# A nanobody against a Desulfocurvibacter africanus response regulator

The binder covers a surface of helices, loops and an exposed strand on the CheY-like receiver region of a *Desulfocurvibacter africanus* response regulator, a protein that also contains AAA-type ATPase and DNA-binding domains. All structures and effects described here come from computation, not experiment.

Target sequence: MKPSIPWRILVTDRNPRVRRLLCRELEREGFRVLSASGWSEIARAMDNGVDCVVMDLNLPSQAGQDGAVLLEQLKRNSPDVPVVVHAFSSEEALEAGTLRLASAVVEKSGNTEDLKAAVRRVLAHGSGGRKA

Starting nanobody (VHH): EVQLVESGGGLVQTGGSLRLSCTASGSFSNIKLAGWYRQVPGTQYELVAGITSSGKTAYEDSVKGRFTISRDNAKNTLYLQMNSLKPEDTGMYYCAGGYGGKLLGSWGQGTQVTVSS

The predicted pose of the binder on its target:
């Protein structure tokens, strides 16, 4: 069993209603949940220690850069923290940087079960990169 | 959960062609996003190409114009046509996909592609 403190999950989403839903659903799973609506909040949370990030590709960046650039920056700064990309569509997830850098990719849905499963999986393995 | 099996790898000379196939255990029409990754041992996986159920494609810059990804839902098969092969294309090639919201959640065992000088 992991140590006595719960896993710390950083949830991101531009939409505050989605952020609140994800926080509630992941807290129900026993996680300690932090939320962020933009890059500056993400950076602060990462400085304090986070075990997994649920990454919205549509977050505003300081330079107006796309989500692939933000994901690359996050992985460069914190390479050991698994990232679950939470994509609006398969077309959004198709972005090359997103697919290579993400530990898992989950489509946004009113049903959070795929997201919960992905978070638990990446925490159990420390990354989403799958060997056979 | 979908099972994916790759085939079509082998040894080929520089400038040659290969066609990789990936067969799904269930209906391929239910896979929203599929793709091919490759890995040279000791390195990170590299996206080669991806395709959505609507047919939208994306390619790694180094393979654009040489590789073509396609899918045949009737045959439950994903293809990667590789033309003008270079030694740098050598690696283990993996098919990836998934059902429901698990985009690229399942990977095959891989098929080896070796491009000789």
């Amino acid at each position: 069993m992991k140590p006595s403190i719960p896993w710390r999950i950083l949830v991101t989403d531009r939409n505050p209603r989605v952020r609140r839903l994800l926080c509630r659903e992941l807290e129900r799973e026993g996680f300690r949940v932090l939320s962020a609506s933009g890059w500056s909040e993400i950076a602060r949370a990462m400085d304090n220690g986070v075990d997994c990030v649920v990454m919205d590709l549509n977050l505003p960046s300081q330079a107006g850069q796309d989500g692939a650039v933000l994901l690359e920056q996050l992985k460069r700064n914190s390479p050991d923290v698994p990232v679950v990309v939470h994509a609006f569509s398969s077309e959004e997830a198709l972005e090359a940087g997103t697919l290579r850098l993400a530990s898992a990719v989950v489509e946004k849905s009113g049903n959070t079960e795929d997201l919960k499963a992905a978070v638990r999986r990446v925490l159990a393995h420390g990354s989403g990169g799958r060997k056979a | 959960e979908v099972q994916l099996v790759e085939s079509g790898g082998g040894l080929v000379q520089t400038g040659g062609s290969l066609r990789l196939s990936c067969t799904a255990s269930g209906s391929f029409s239910n896979i929203k996003l599929a793709g091919w990754y490759r890995q040279v041992p000791g390195t990170q996986y590299e996206l080669v190409a991806g395709i959505t159920s609507s047919g939208k494609t994306a390619y790694e810059d180094s393979v654009k114009g040489r590789f073509t990804i396609s899918r045949d839902n009737a045959k439950n098969t994903l293809y990667l046509q590789m033309n003008s092969l270079k030694p740098e294309d050598t690696g283990m090639y993996y098919c990836a996909g998934g059902y429901g919201g698990k985009l690229l959640g399942s990977w095959g065992q891989g098929t080896q592609v070796t491009v000789s000088s």

Residues are numbered sequentially along each chain, not by an antibody scheme. At the start, the binder's CDR1 and CDR2 gather around target Ser90, Glu91 and Leu94, its framework meets target Ala96 and Leu99, and its CDR3 runs along target Val105 and Glu107 toward Asp114. Each mutant is made from the current lead, the best design so far, and compared with it.

1. With L33R, the binder likely ranks far below the current lead, here the starting design. Binder Leu33, in CDR1, rests against target Leu94, and with arginine the complex can no longer be modelled reliably. A long, charged side chain is probably a poor substitute in this greasy contact.

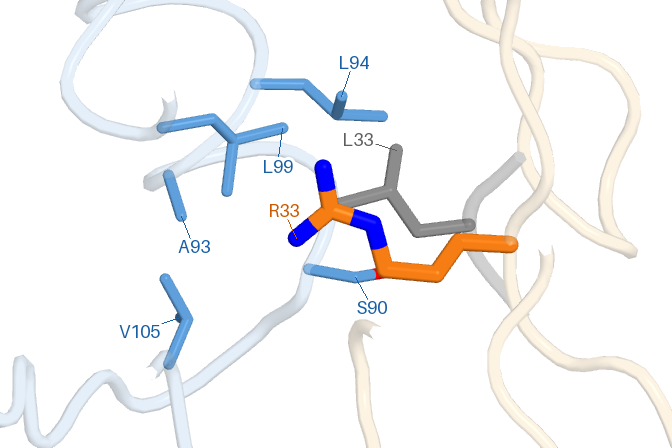
L33R near target Ser90, Leu94 and Leu99, with the old side chain in gray, the new one in orange and target residues in blue. Only one of the repeated predictions is pictured each time, with dashes for its possible hydrogen bonds; a bond that most other predictions lack is treated as absent in the text.

2. When T52R is introduced, predicted binding declines sharply. Binder Thr52, in CDR2, nestles among target Ser90, Glu91 and Leu94. Arginine could in principle pair with Glu91, yet the mutant has no dependable placement on the target, which suggests too little room for it.

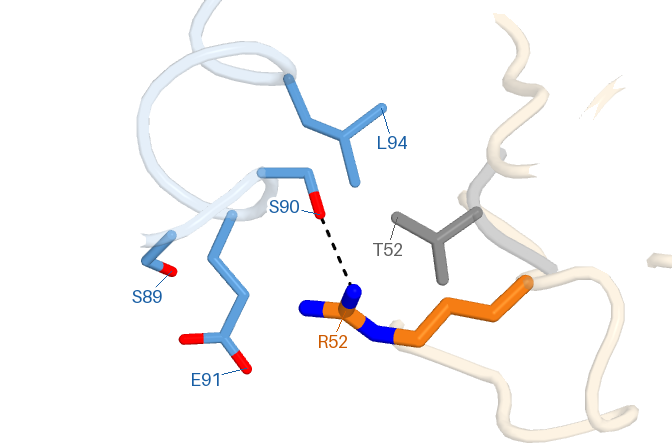
T52R with target Ser90, Glu91 and Leu94.

3. G105Q is predicted to bind more strongly than the current lead. Binder Gly105, in CDR3, makes no lasting contact, whereas glutamine lies against target Arg121 and hydrogen bonds to it. Elsewhere, binder Trp107 meets target Lys131, and binder Lys32 loses its backbone hydrogen bond to target Ser90. The gain plausibly comes from a polar side chain reaching an unused arginine. G105Q is carried forward.

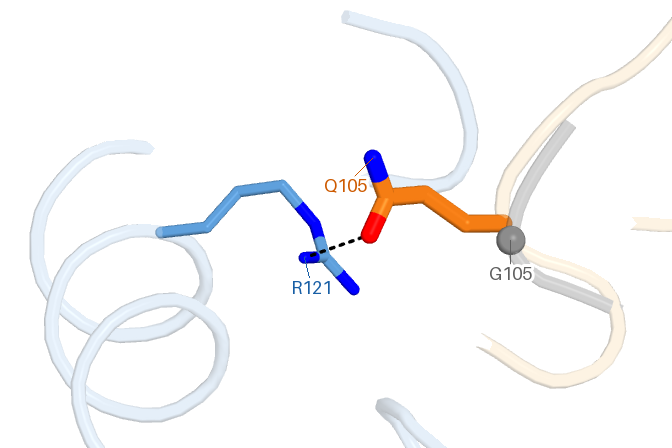
G105Q with target Arg121.

4. With L103N, the binder is expected to fall far below the current lead. Binder Leu103, in CDR3, sits against target Ser90, Val105 and Glu107 and shares a backbone hydrogen bond with Val105. The mutant's position on the target is uncertain. Asparagine is close to leucine in size but polar, so the loss of nonpolar packing is the likely cause.

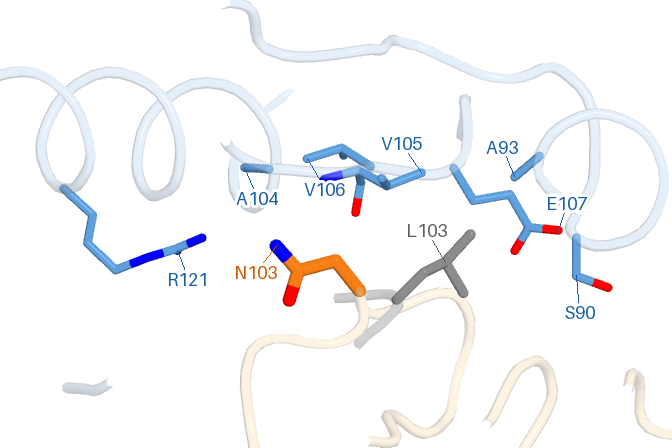
L103N laid onto the earlier design's pose, with target Ser90, Val105 and Glu107.

5. When T57Y is introduced, modelled binding declines. Binder residue 57, in CDR2, only grazes target Leu94 as either threonine or tyrosine, so the ring adds no real packing. Binder Leu47 loses touch with target Ala96, while binder Gln105 gains a hydrogen bond to the backbone of target Val105. These shifts do not clearly explain the decline.

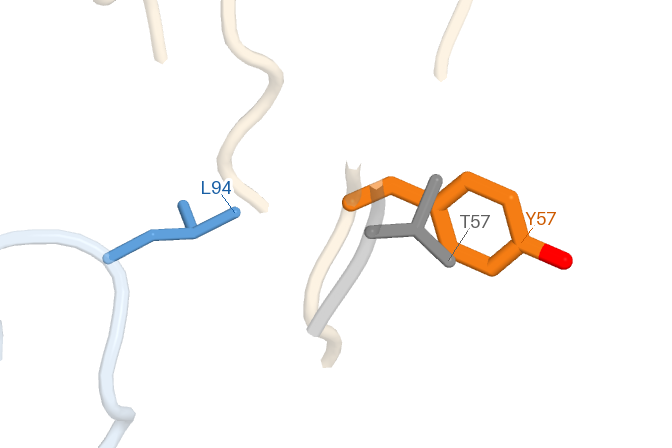
T57Y with target Leu94.

6. T52E is far weaker than the current lead in the prediction. Binder Thr52 lies against target Glu91 and Leu94, and glutamate leaves no trustworthy model of the complex. Repulsion from Glu91 may contribute, but arginine also fares badly here, so the shared problem is more likely a long, charged side chain in a tight spot.

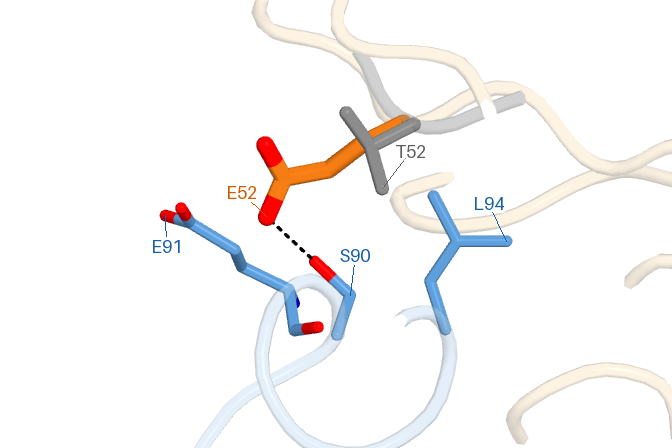
T52E with target Ser90, Glu91 and Leu94.

7. With Q105A, the binder likely ranks below the current lead. Alanine cannot make the glutamine side chain's hydrogen bond and only brushes target Arg121. Binder Tyr37 also loses its hydrogen bond to the backbone of target Leu99, and binder Leu47 its contact with target Ala96. Together with the glycine result, this suggests that position 105 benefits from enough length and polarity to engage the arginine.

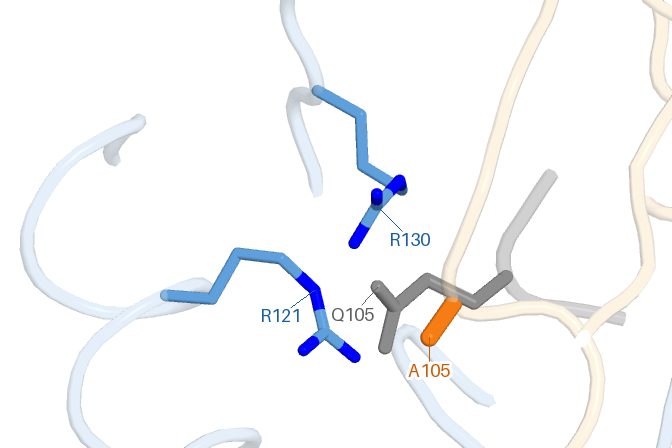
Q105A with target Arg121 and Arg130.

8. When L104V is introduced, predicted binding drops steeply. Binder Leu104, in CDR3, makes only slight contact with target Leu99, yet with valine the binder cannot be placed with any certainty. So light a contact does not explain the loss. The longer side chain may help support the loop.

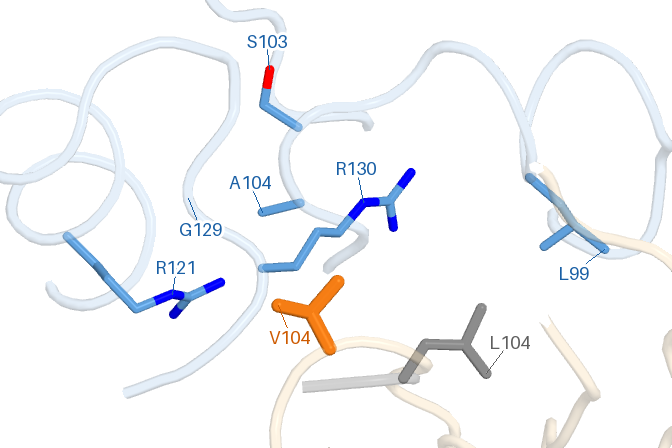
L104V laid onto the earlier design's pose, with target Leu99, Ala104 and Arg121.

9. K102H comes out stronger than the current lead in the prediction. Binder Lys102, in CDR3, leans on target Asp114 without forming a salt bridge. Histidine keeps that contact and adds a hydrogen bond to the aspartate, although binder Gln105 loses its hydrogen bond to target Arg121. A compact ring may suit this site better than a flexible lysine. K102H is carried forward with G105Q.

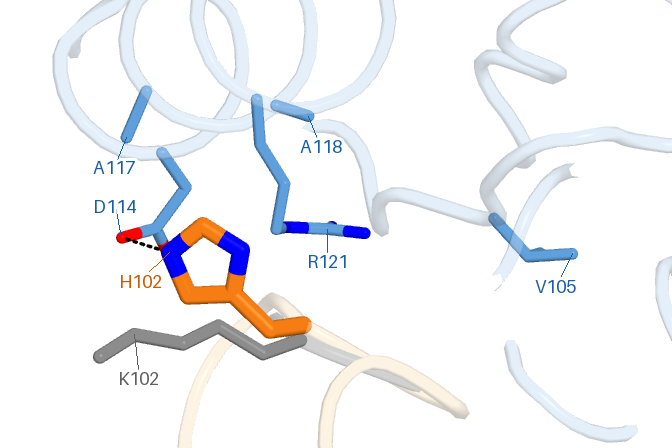
K102H with target Asp114, Ala117 and Ala118.

10. With L104I, the binder likely ranks alongside the current lead. Binder Leu104 skims target Leu99 and Val105, while isoleucine settles against Val105 and pairs with its backbone. Binder Glu1 gains a salt bridge to target Arg121, and binder Tyr45 and Lys56 meet target Lys131 and Glu95, respectively. The Glu60 salt bridge to target Arg100, the Gly101 hydrogen bond to target Asp114 and the Leu47 contact with target Ala96 are lost. Since isoleucine is branched like valine, valine's problem is probably its smaller size. Leu104 stays.

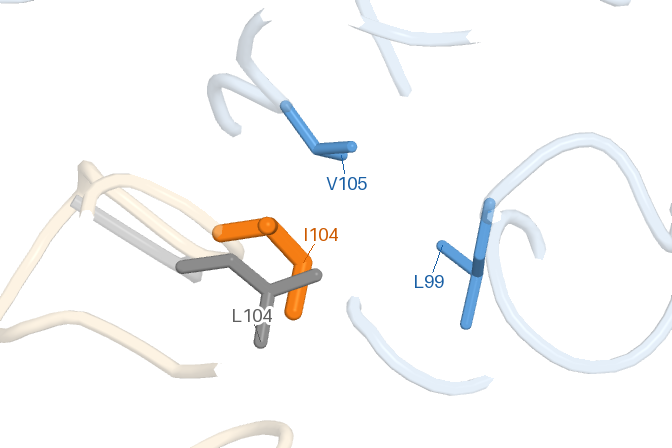
L104I with target Leu99 and Val105.

11. When H102P is introduced, computed binding falls sharply. Proline cannot supply histidine's hydrogen bond to target Asp114, and no reliable complex emerges. Lysine lacks that bond too and is tolerated, so the likelier cause is proline's constraint on the backbone, between two CDR3 residues that pair with the target strand.

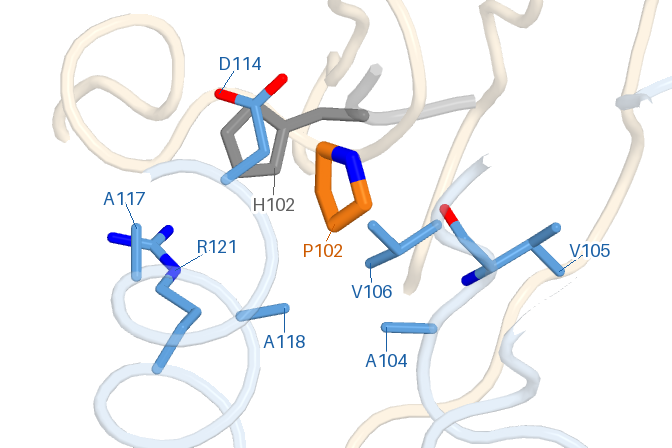
H102P with target Val105, Val106 and Asp114.

12. T57R is predicted to be about equivalent to the current lead. Like threonine, arginine makes only glancing contact with target Leu94, and no other contacts change. Neither large side chain tried at this CDR2 position finds a new partner. Thr57 stays.

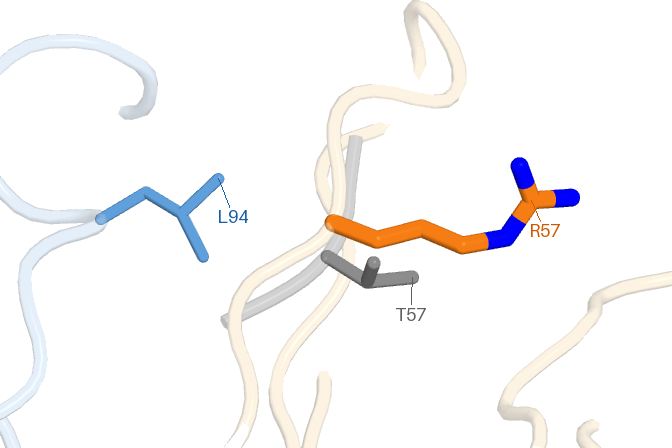
T57R with target Leu94.

13. With T52R, now tried alongside G105Q and K102H, the binder likely ranks far below the current lead. Binder Thr52 again fits against target Ser90, Glu91 and Leu94, and arginine again leaves the binding arrangement unresolved. The gains in CDR3 apparently cannot offset crowding in CDR2.

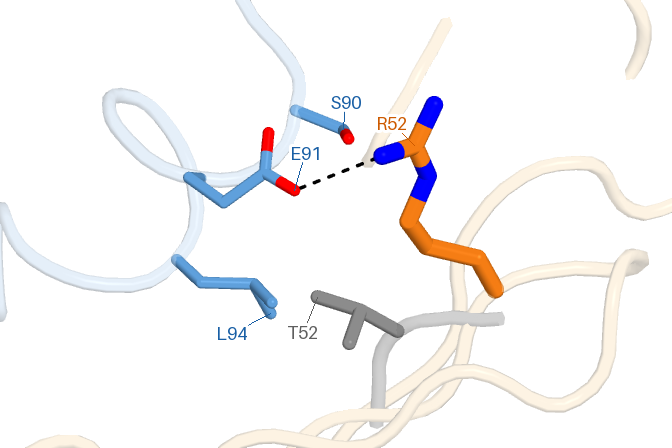
T52R with target Ser90, Glu91 and Leu94.

14. When G101L is introduced, predicted binding declines greatly. Binder Gly101, in CDR3, pairs with the backbone of target Glu107 and makes a backbone hydrogen bond to target Asp114. Leucine keeps the pairing but loses the Asp114 bond and presses against both acidic residues. Binder Lys56 gains a salt bridge to target Glu95, while binder Leu47 and Gln105 lose their packing against target Ala96 and Arg121. A greasy side chain between carboxylates is probably unfavorable, and the loop may need glycine's flexibility.

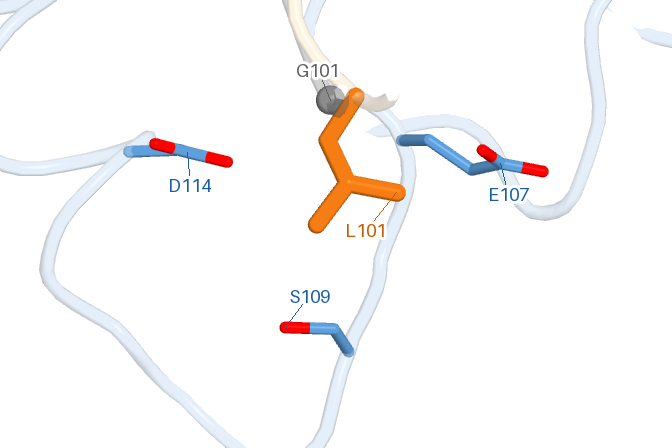
G101L with target Glu107, Ser109 and Asp114.

15. A58L is computed to bind more strongly than the current lead. Binder Ala58, in CDR2, reaches only target Leu94, whereas leucine extends across Leu94, Glu95 and Ala96. Binder Leu47 gives up Ala96, and binder Tyr45 shifts from target Arg130 to Lys131. Binder Leu104 now rests against target Val105 and pairs with its backbone. Fuller coverage of a largely nonpolar patch is the likely benefit. A58L is carried forward.

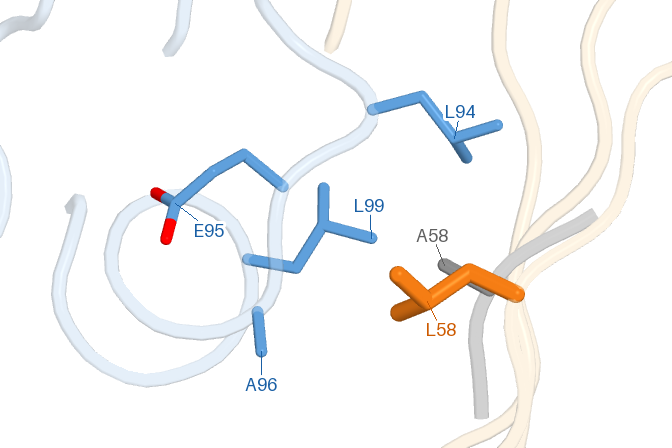
A58L with target Leu94, Glu95, Ala96 and Leu99.

16. With Q105D, the binder likely ranks level with the current lead. Binder Gln105 by now hydrogen bonds to target Arg121 through its backbone, while aspartate lies against the arginine and forms a salt bridge. Either polar residue seems adequate, perhaps because water competes for an exposed charge pair. Gln105 stays.

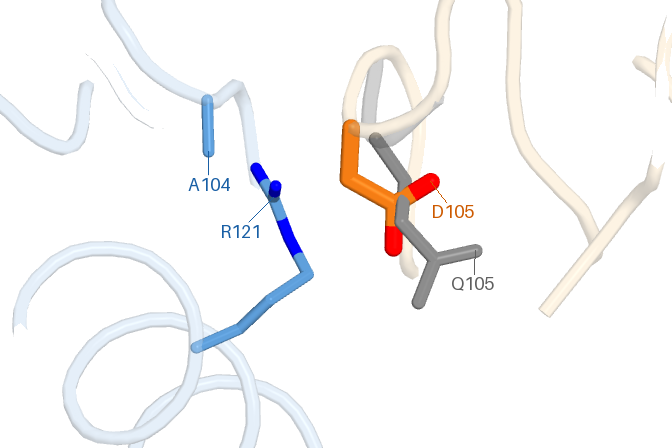
Q105D with target Ala104 and Arg121.

17. When H102Y is introduced, predicted binding holds steady. Tyrosine gives up histidine's hydrogen bond to target Asp114 but spreads over Asp114, Ala117 and Ala118. Broader packing against the helix appears to make up for the lost bond. His102 stays.

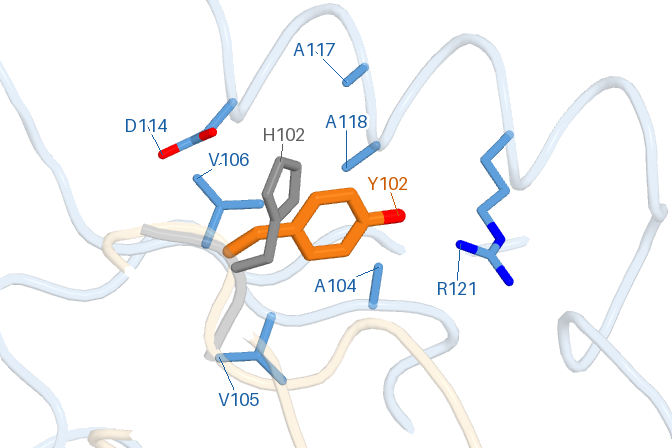
H102Y with target Asp114, Ala117 and Ala118.

The best design is the lead from mutant 15, which carries A58L, K102H and G105Q. It is predicted to bind far better than the starting nanobody, and its interface is modelled with confidence.

Final sequence: EVQLVESGGGLVQTGGSLRLSCTASGSFSNIKLAGWYRQVPGTQYELVAGITSSGKTLYEDSVKGRFTISRDNAKNTLYLQMNSLKPEDTGMYYCAGGYGGHLLQSWGQGTQVTVSS

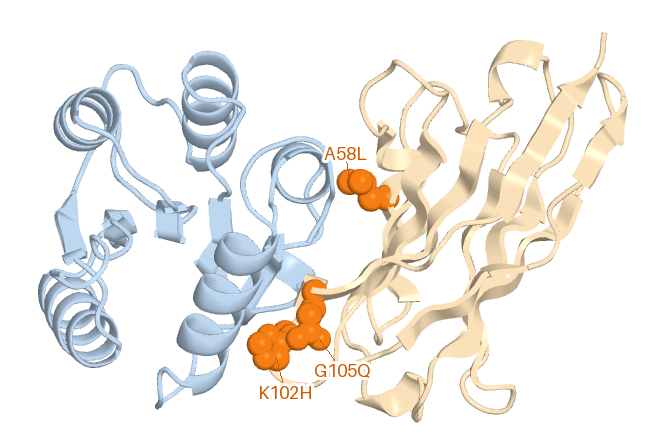
The whole final complex, with the target in pale blue, the binder in pale orange and the side chains that differ from the start as orange spheres.

The predictions favor a CDR3 that pairs with the target strand, through the backbone of binder Gly101 at target Glu107 and of binder Leu103 and Leu104 at target Val105. In this loop they favor glycine at 101, a hydrophobic side chain at 103, and leucine or isoleucine at 104. Position 102 does best with histidine or tyrosine facing target Asp114, and position 105 with glutamine or aspartate facing target Arg121.

Around target Leu94, the predictions favor leucine at binder positions 33 and 58 and a small threonine at 52, which in the final model also hydrogen bonds to target Glu91. Salt bridges from binder Glu1, Lys32 and Glu60 to target Arg121, Glu107 and Arg100, respectively, complete the interface, though no mutant tests them directly.

The changes to avoid, on these predictions, are arginine at binder position 33, long side chains of either charge at 52, leucine at 101, proline at 102, asparagine at 103, valine at 104, and glycine or alanine at 105. Extra bulk at 57 brings no predicted gain, and tyrosine there is unfavorable.